The surface covered in these models is a largely hydrophobic patch on a carrier domain-containing protein. Helical leucines, a valine and a phenylalanine form its middle, and the flanking loops add more aromatic rings, with polar and acidic groups around the rim. The binder is a nanobody, which recognizes targets mainly through three loops, CDR1, CDR2 and CDR3. All structures and binding effects here are computed, not measured.

Target sequence: MTDRPHINDAVKRLVVRESRISVDPGTIDDLEPLNGDLLRVNSLGFLGMLVRLEDELDVMLPDDIFAGRAFTTVADLVDVVVDLVKEES

Starting nanobody: QVQLVESGGGLVRTGGSLRLSCAASGSVSGFSVFKWYRQAPGLQREWIATIVSAIPPDYASSVEGRFTGSRENEETVYLYLNNLEPEDTAVYYCEVIDVRSGVSYWGQGTQVTVSS

This is the structural model for those sequences.
Amino acid sequence: MTDRPHINDAVKRLVVRESRISVDPGTIDDLEPLNGDLLRVNSLGFLGMLVRLEDELDVMLPDDIFAGRAFTTVADLVDVVVDLVKEES
Amino acid sequence: QVQLVESGGGLVRTGGSLRLSCAASGSVSGFSVFKWYRQAPGLQREWIATIVSAIPPDYASSVEGRFTGSRENEETVYLYLNNLEPEDTAVYYCEVIDVRSGVSYWGQGTQVTVSS
């Protein structure tokens, strides 16, 4: 099941894990910055998290996922993944 | 196979600036990380920056505020060296790491020399 709510849940679980914080992922706002006061996803951790996301969702994200884009919030990442999963299927 | 070529090094006076570049000559995955290192004579190689196209770079505290990294595209990154001091004299290397495979490639380095 690779729909938006599932992807949103997976991303929120992974950003909490990567930030090493004790927060219920379900409480994370979609507009929460990936690297800010609450979440601490740095550049290397970001790519590692995407690889885990591929494994969890059983998808292969294209190599050009980042072409000309910046990822600031949880929603930014979820939006791109949703669009790419739809193109993949 | 990816081959990296660093360039932009040279001789500058204290307080000067340089722009280093690191260019890959093969296909580089969008799931790749570029890192900058330097090695001064007689010292161990020191990590100084990590560059990913999607989020701001990370820097070592020794260079934060003076050095700025950027990614031109999937195959090319820059490192802007500002307010250079003699202690910044080193060979600067870049590394690219494919996060999916764990395979990495290194460049041959570019010499930066800062004179008083």
């Amino acid at each position: 099941m690779t729909d938006r709510p599932h992807i949103n849940d997976a991303v929120k679980r992974l950003v909490v894990r990567e930030s090493r914080i004790s927060v219920d992922p379900g409480t994370i706002d979609d507009l929460e910055p990936l690297n800010g006061d609450l979440l601490r996803v740095n550049s290397l951790g970001f790519l590692g998290m995407l690889v885990r996301l591929e494994d969890e969702l059983d998808v292969m994200l294209p190599d050009d996922i980042f072409a000309g884009r910046a990822f600031t919030t949880v929603a930014d990442l979820v939006d791109v993944v949703v669009d790419l999963v739809k193109e993949e299927s | 196979q990816v081959q990296l070529v660093e360039s932009g090094g040279g001789l500058v006076r204290t307080g000067g600036s340089l722009r280093l570049s690191c260019a890959a000559s093969g296909s580089v995955s969008g799931f790749s990380v570029f890192k900058w290192y330097r090695q001064a004579p007689g010292l161990q190689r020191e990590w100084i920056a990590t560059i990913v196209s999607a989020i701001p770079p990370d820097y070592a505290s020794s260079v934060e505020g003076r050095f700025t990294g950027s990614r031109e595209n999937e195959e090319t990154v820059y490192l802007y060296l500002n307010n250079l001091e003699p202690e910044d004299t080193a060979v600067y290397y870049c590394e690219v790491i494919d996060v999916r495979s764990g395979v990495s490639y290194w460049g041959q380095g570019t010499q930066v020399t800062v004179s008083s």

Residues are numbered sequentially along each chain, not by an antibody scheme. Every replacement is in the binder and is made on the running best, initially the starting nanobody, which has no reliably modelled position on the target.

Would S53Y help or hurt the interaction with the target?

Result: Neither, really, in the prediction. A large aromatic replaces a small polar side chain in CDR2, but the binder still finds no definite placement. The starting design stays.

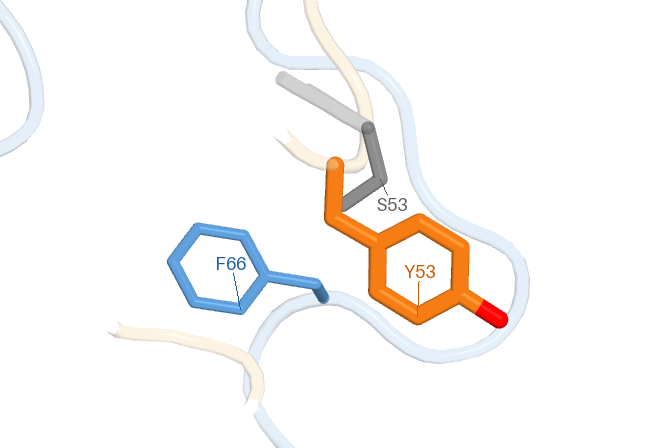
S53Y near target F66, with the old side chain in gray, the new one in orange and target residues in blue. Throughout, dashed lines are the polar contacts of just the one model drawn; the text counts only contacts that most of the models share.

What consequence does S53G have for binding?

Result: Predicted binding is about unchanged. Removing the same side chain should loosen CDR2, yet it settles the binder no better than enlarging it does. Serine remains for now.

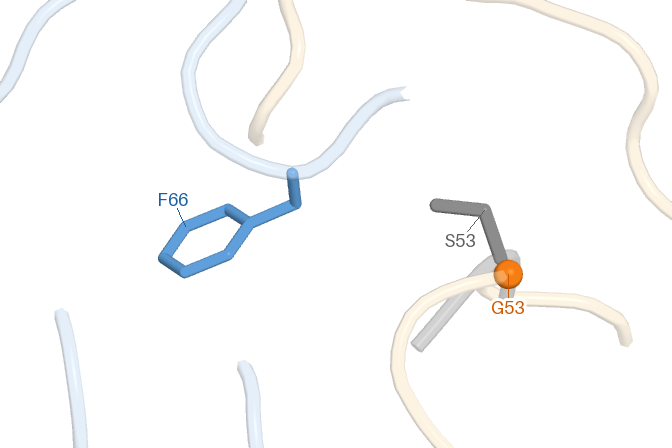
S53G beside target F66.

Does the P56F variant gain or lose affinity?

Result: Neither; modelled affinity is much the same. Phenylalanine offers more hydrophobic surface than this CDR2 proline, but no dependable interface forms, and the replacement is not kept.

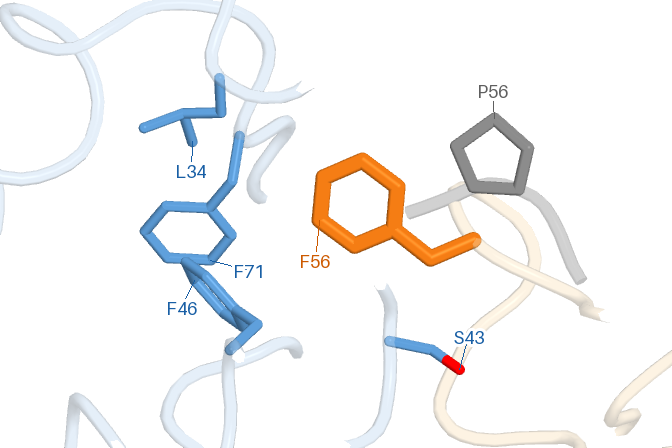
P56F with target L34, S43, F46 and F71.

Is V33P expected to enhance or reduce affinity?

Result: It is expected to reduce it, so valine stays. Proline removes a backbone hydrogen-bond donor and may distort the end of CDR1, though neither design is placed well enough for contacts to explain the loss.

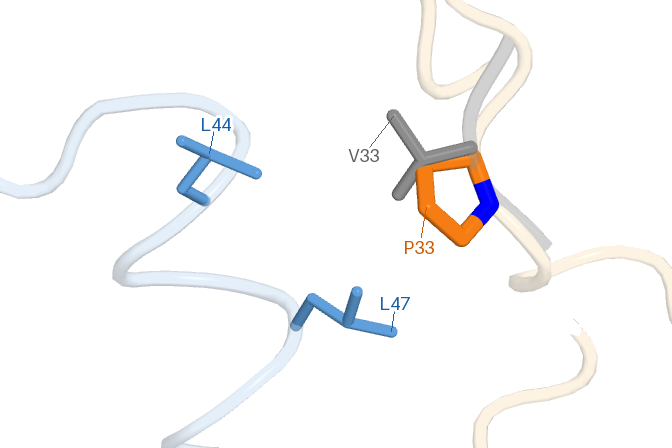
V33P with target L44 and L47.

How does G30S/F31Y compare with the running best?

Result: It falls short in predicted affinity and is dropped. Each replacement adds a hydroxyl to CDR1, and the first also restricts a flexible backbone. The binding mode remains uncertain, and the two effects cannot be separated.

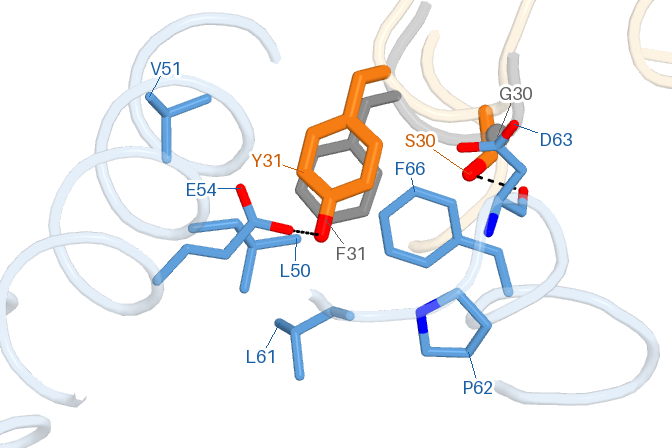
G30S/F31Y with target L50, V51, E54, D63 and F66.

What happens to binding on introducing V52K/V99Y?

Result: Predicted binding decreases. A CDR2 valine becomes charged and a CDR3 valine becomes a polar aromatic. Lysine could be costly against a hydrophobic patch, but there are no trustworthy contacts to confirm that. Neither is kept.

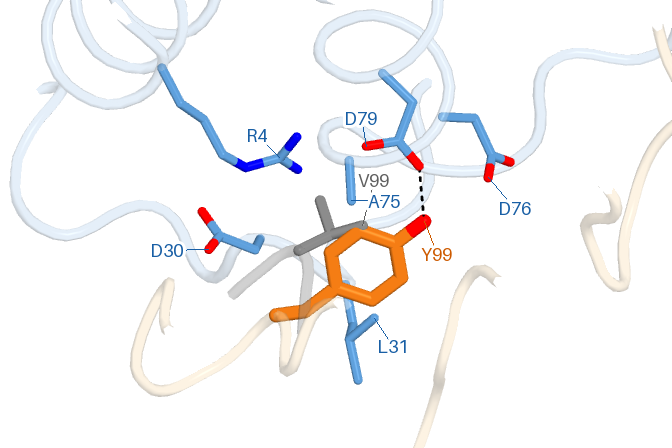
V99Y with target R4, D30, L31, D76 and D79, the old binder laid onto the new pose.

Would S29T/V99F help or hurt?

Result: It is predicted to help, and becomes the running best. The binder now takes a well-defined position. In CDR3, F99 lies against target L44, L47, G48 and V51, while T29 in CDR1 touches target D63. A flat, nonpolar ring plausibly suits this helix face, where glycine leaves room among the aliphatic side chains, although this comparison cannot divide the credit.

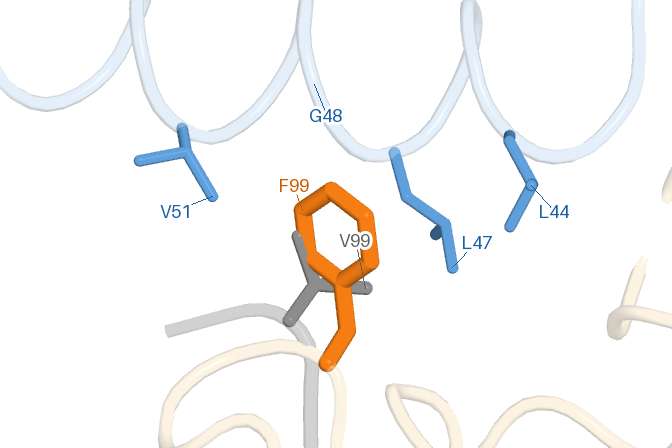
V99F against target L44, L47, G48 and V51.

What does T29L/R100S do to binding?

Result: Modelled binding becomes much weaker, and the variant is discarded. In the running best, T29 touches target D63 and R100 in CDR3 forms a salt bridge with target E54. Leucine is a poor partner for a carboxylate, and serine has neither the charge nor the reach of arginine. Either could explain why the binder loses its defined placement.

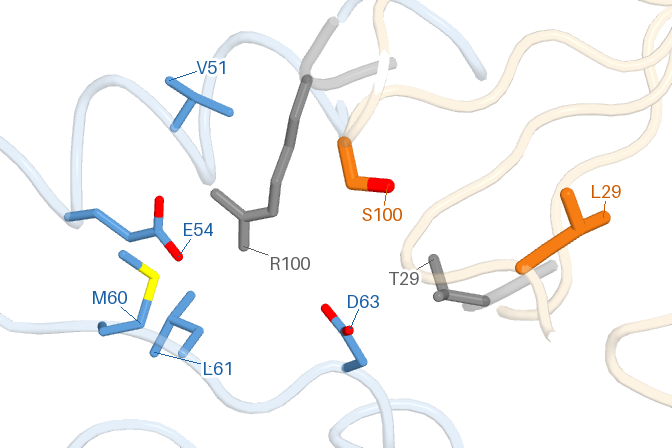
T29L/R100S with target V51, E54, L61 and D63, the variant laid onto the earlier design's pose.

Is affinity gained or lost with S53Y/F99H?

Result: A great deal of predicted affinity is lost, along with any clear binding mode. Binder S53 rests against target F66, where tyrosine may be too bulky. Histidine at 99 puts a smaller, more polar ring where phenylalanine covers target L44, L47, G48 and V51. The earlier neutral outcome for S53Y does not clear it, since that design had no settled interface to disturb. S53 and F99 stay.

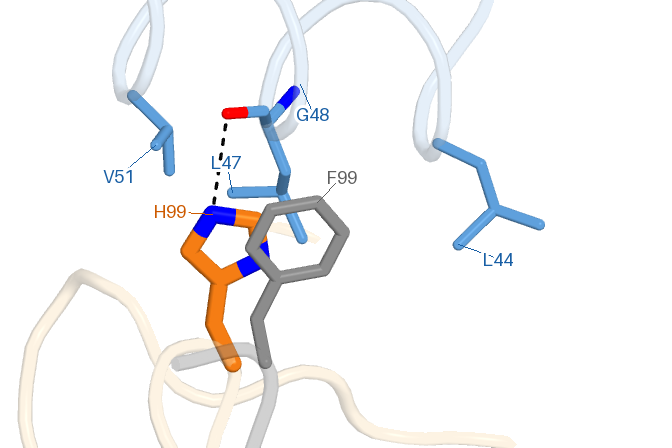
F99H with target L44, L47, G48 and V51.

Should G30S/D58A be affinity-enhancing or affinity-reducing?

Result: It is expected to be reducing, and is not kept. Binder G30 makes a backbone-to-backbone hydrogen bond with target D63. In CDR2, D58 touches target N42 and hydrogen-bonds to both the side chain and backbone of target S43. Alanine cannot supply those bonds, and serine may alter the turn at 30. The variant has no reliable placement.

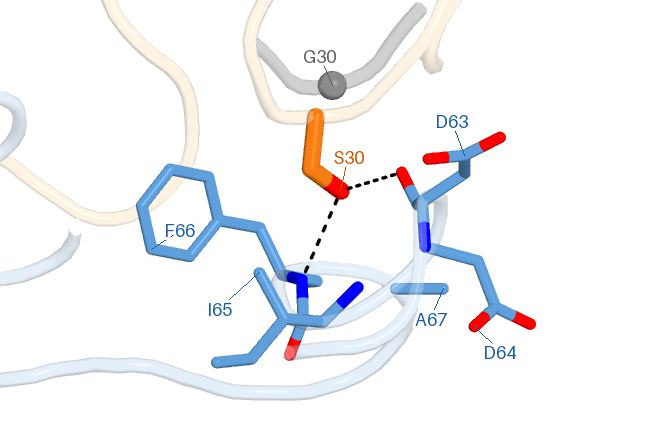
G30S near target D63, D64, I65 and F66.

How does T29S/S53N measure up against the running best?

Result: It outperforms it in the prediction and takes its place. Back to serine, position 29 hydrogen-bonds to target D63, which threonine only touches. N53 lies against target F66, as serine does. Elsewhere, binder G30 loses its backbone bond to target D63, and binder F31 its contact with target L47. The new hydrogen bond may contribute, but neither replacement is isolated. F99 carries forward, so the defined interface evidently does not need T29.

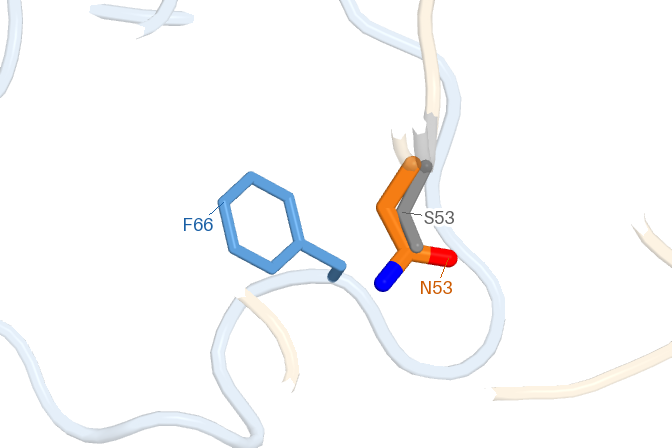
S53N beside target F66.

If T50S/R100V is introduced, what happens to binding?

Result: Computed binding decreases sharply, and the placement becomes uncertain. T50 in CDR2 touches target L44, and serine offers one methyl group less. R100 pairs with target E54 and hydrogen-bonds to the backbone of target L61, neither of which a valine side chain can do. This second large loss involving R100 suggests that it matters, though both involve another replacement. The running best stands.

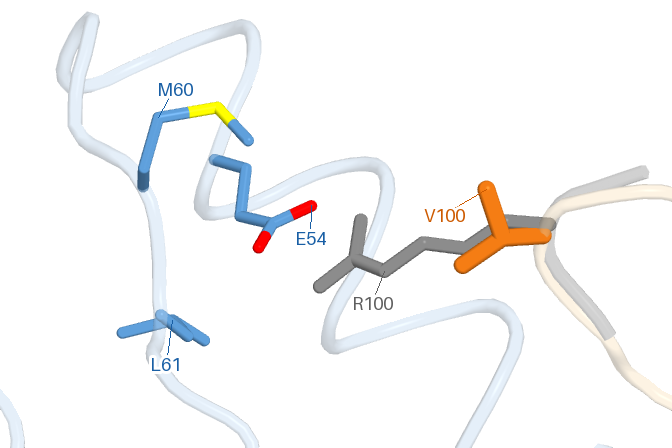
R100V with target E54, M60 and L61.

Would A54G/I55N help or hurt the interaction?

Result: It is predicted to hurt badly, and is set aside. In CDR2, A54 nestles against target F66 and F71 and shares a backbone hydrogen bond with the latter, while I55 touches target F46. The replacements strip nonpolar surface from beside these rings and loosen the loop, which may be why no definite binding mode survives.

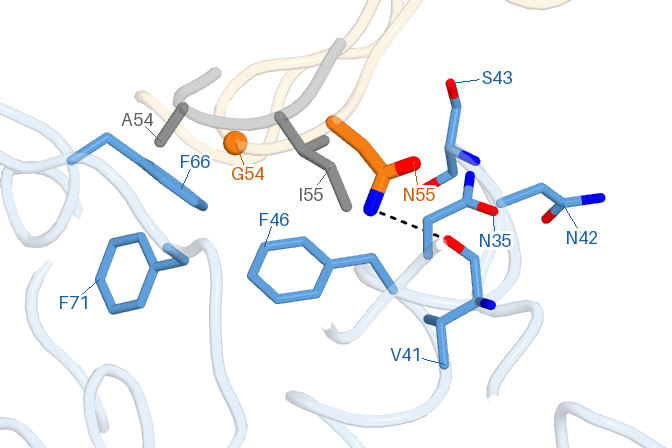
A54G/I55N with target V41, S43, F46, F66 and F71.

What consequence does I55Y have for binding?

Result: Predicted binding becomes much stronger, making this the running best. Where isoleucine reaches only target F46, tyrosine contacts target L34, V41, N42, S43, F46 and F71, and hydrogen-bonds to the backbone of target V41. Nearby, binder F99 gains contact with target L44 as binder T50 gives it up. This single replacement earns the credit, probably because its ring fills a hydrophobic recess while its hydroxyl can meet a polar backbone group.

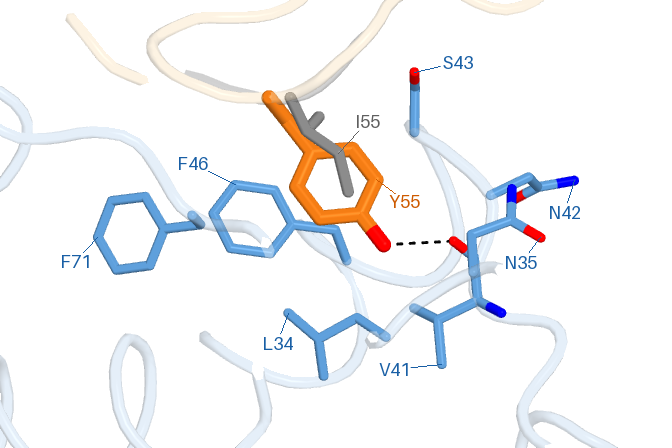
I55Y among target L34, V41, N42, S43, F46 and F71.

Does V33L/P56H gain or lose affinity?

Result: It loses modelled affinity and is not kept. Position 33 trades contact with target L44 for target L47. H56 retains proline's backbone hydrogen bond to target S43 and adds bonds to target N35 and the backbone of target V41. The added contacts do not explain a decline; losing proline's rigidity or valine's fit might.

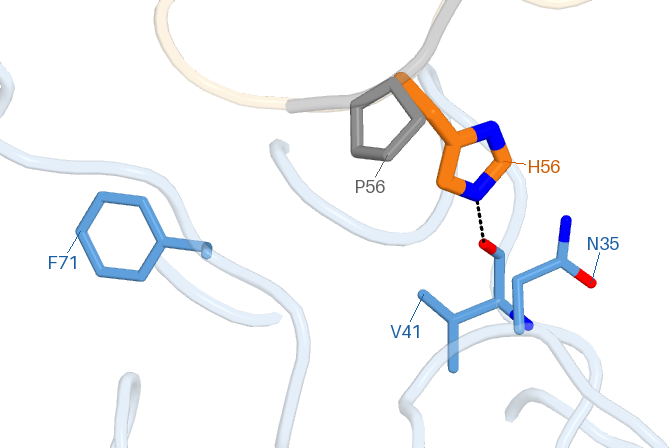
P56H with target N35, V41 and F71.

Is A54M expected to enhance or reduce affinity?

Result: It is expected to reduce it greatly, so alanine stays. Methionine keeps the contacts with target F66 and F71, including the backbone bond, and also reaches target R69 and A70. Meanwhile binder S29 loses its hydrogen bond to target D63, and the backbone of binder G30 forms one instead. Contacts alone hardly account for so large a loss, but the longer side chain may crowd a site suited to a methyl group.

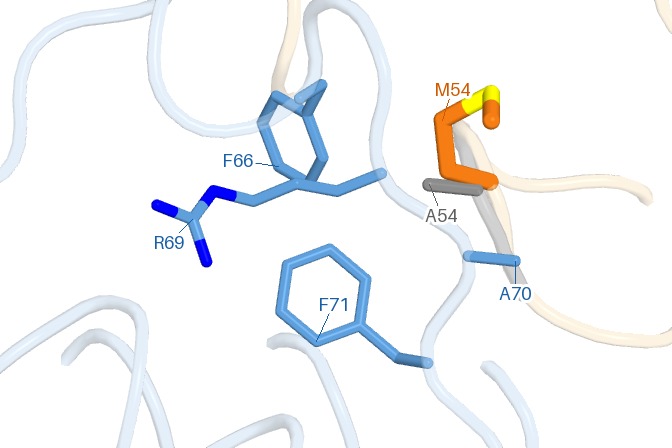
A54M with target F66, R69, A70 and F71.

Where does V33I/Y55N stand relative to the running best?

Result: It falls far short in predicted affinity and is dropped. I33 touches target L47 as well as L44. N55 abandons the tyrosine's recess, touching target A70 and bonding to the backbone of target F71. The binder shifts: its F31 gains target V51, E54 and L61, but its S29 loses the bond to target D63, and its N53 and A54 leave target F66. The vacated recess is the likeliest cause, though the replacements come together.

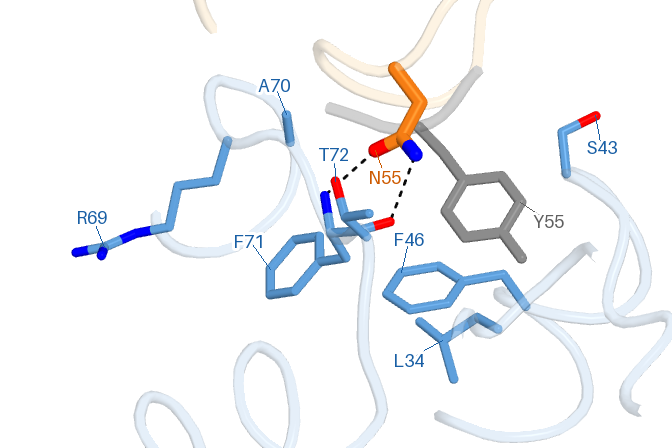
Y55N with target L34, S43, F46, A70 and F71.

What happens to binding with V33F/Y55N?

Result: Predicted binding decreases steeply, and the running best is unchanged. F33 touches target L44 and L47, while N55 touches target A70 and F71 and bonds to the latter's backbone. Binder F31, T50 and V52 gain target V51, L44 and F66, respectively. However, binder S29 loses its bond to target D63, and binder A54 loses both target F66 and its backbone bond to target F71. Neither larger side chain at 33 appears to make up for the missing tyrosine.

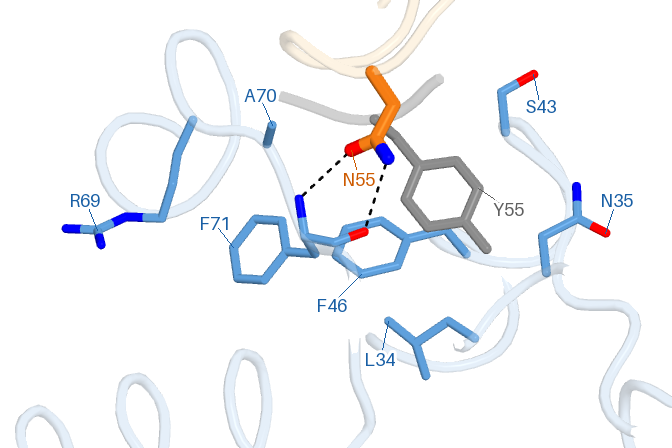
Y55N with target L34, N35, F46, A70 and F71.

Would S29I/Y55I help or hurt?

Result: It is predicted to hurt greatly, leaving no reliable placement, and is not kept. Isoleucine side chains can reproduce neither the bond from S29 to target D63 nor that from Y55 to target V41. An earlier running best has I55 and a defined interface, and differs from this variant only at 29. That points to S29I as the reason the placement is lost, on top of the cost of removing tyrosine.

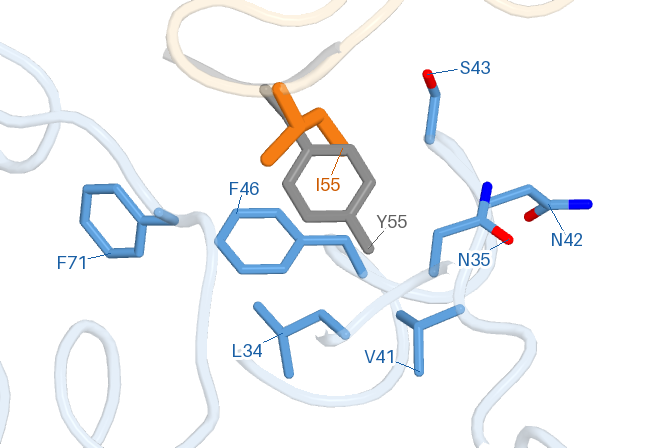
Y55I with target L34, V41, N42, S43, F46 and F71.

The best design overall carries S53N/I55Y/V99F. It has a confidently modelled interface and is predicted to bind far better than the start.

Final nanobody: QVQLVESGGGLVRTGGSLRLSCAASGSVSGFSVFKWYRQAPGLQREWIATIVNAYPPDYASSVEGRFTGSRENEETVYLYLNNLEPEDTAVYYCEVIDFRSGVSYWGQGTQVTVSS

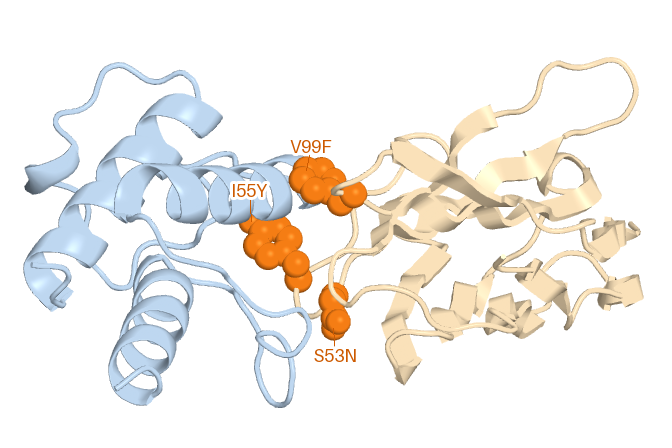
The whole final complex, with the target in pale blue, the binder in pale orange and side chains that differ from the start as orange spheres.

For this target, the predictions favor two aromatic anchors on the binder. Tyrosine at 55, the best-supported choice, fills the recess by target L34, V41, F46 and F71 and adds a hydrogen bond. Phenylalanine at 99 covers the helix face from target L44 to V51. Binder F31, V33 and V52 complete the hydrophobic contact, while N53 and a small alanine at 54 meet target F66.

At the rim, the predictions favor matched polar partners: a small hydroxyl side chain at 29 for target D63, arginine at 100 for target E54, and aspartate at 58, together with the backbone of P56, for target S43. Much of this evidence comes from paired replacements and is less certain. The models argue against methionine at 54, asparagine at 55, large hydrophobic side chains at 29 and removing the charge at 100. Extra contacts alone are no guide, since several variants gain them and still lose predicted affinity.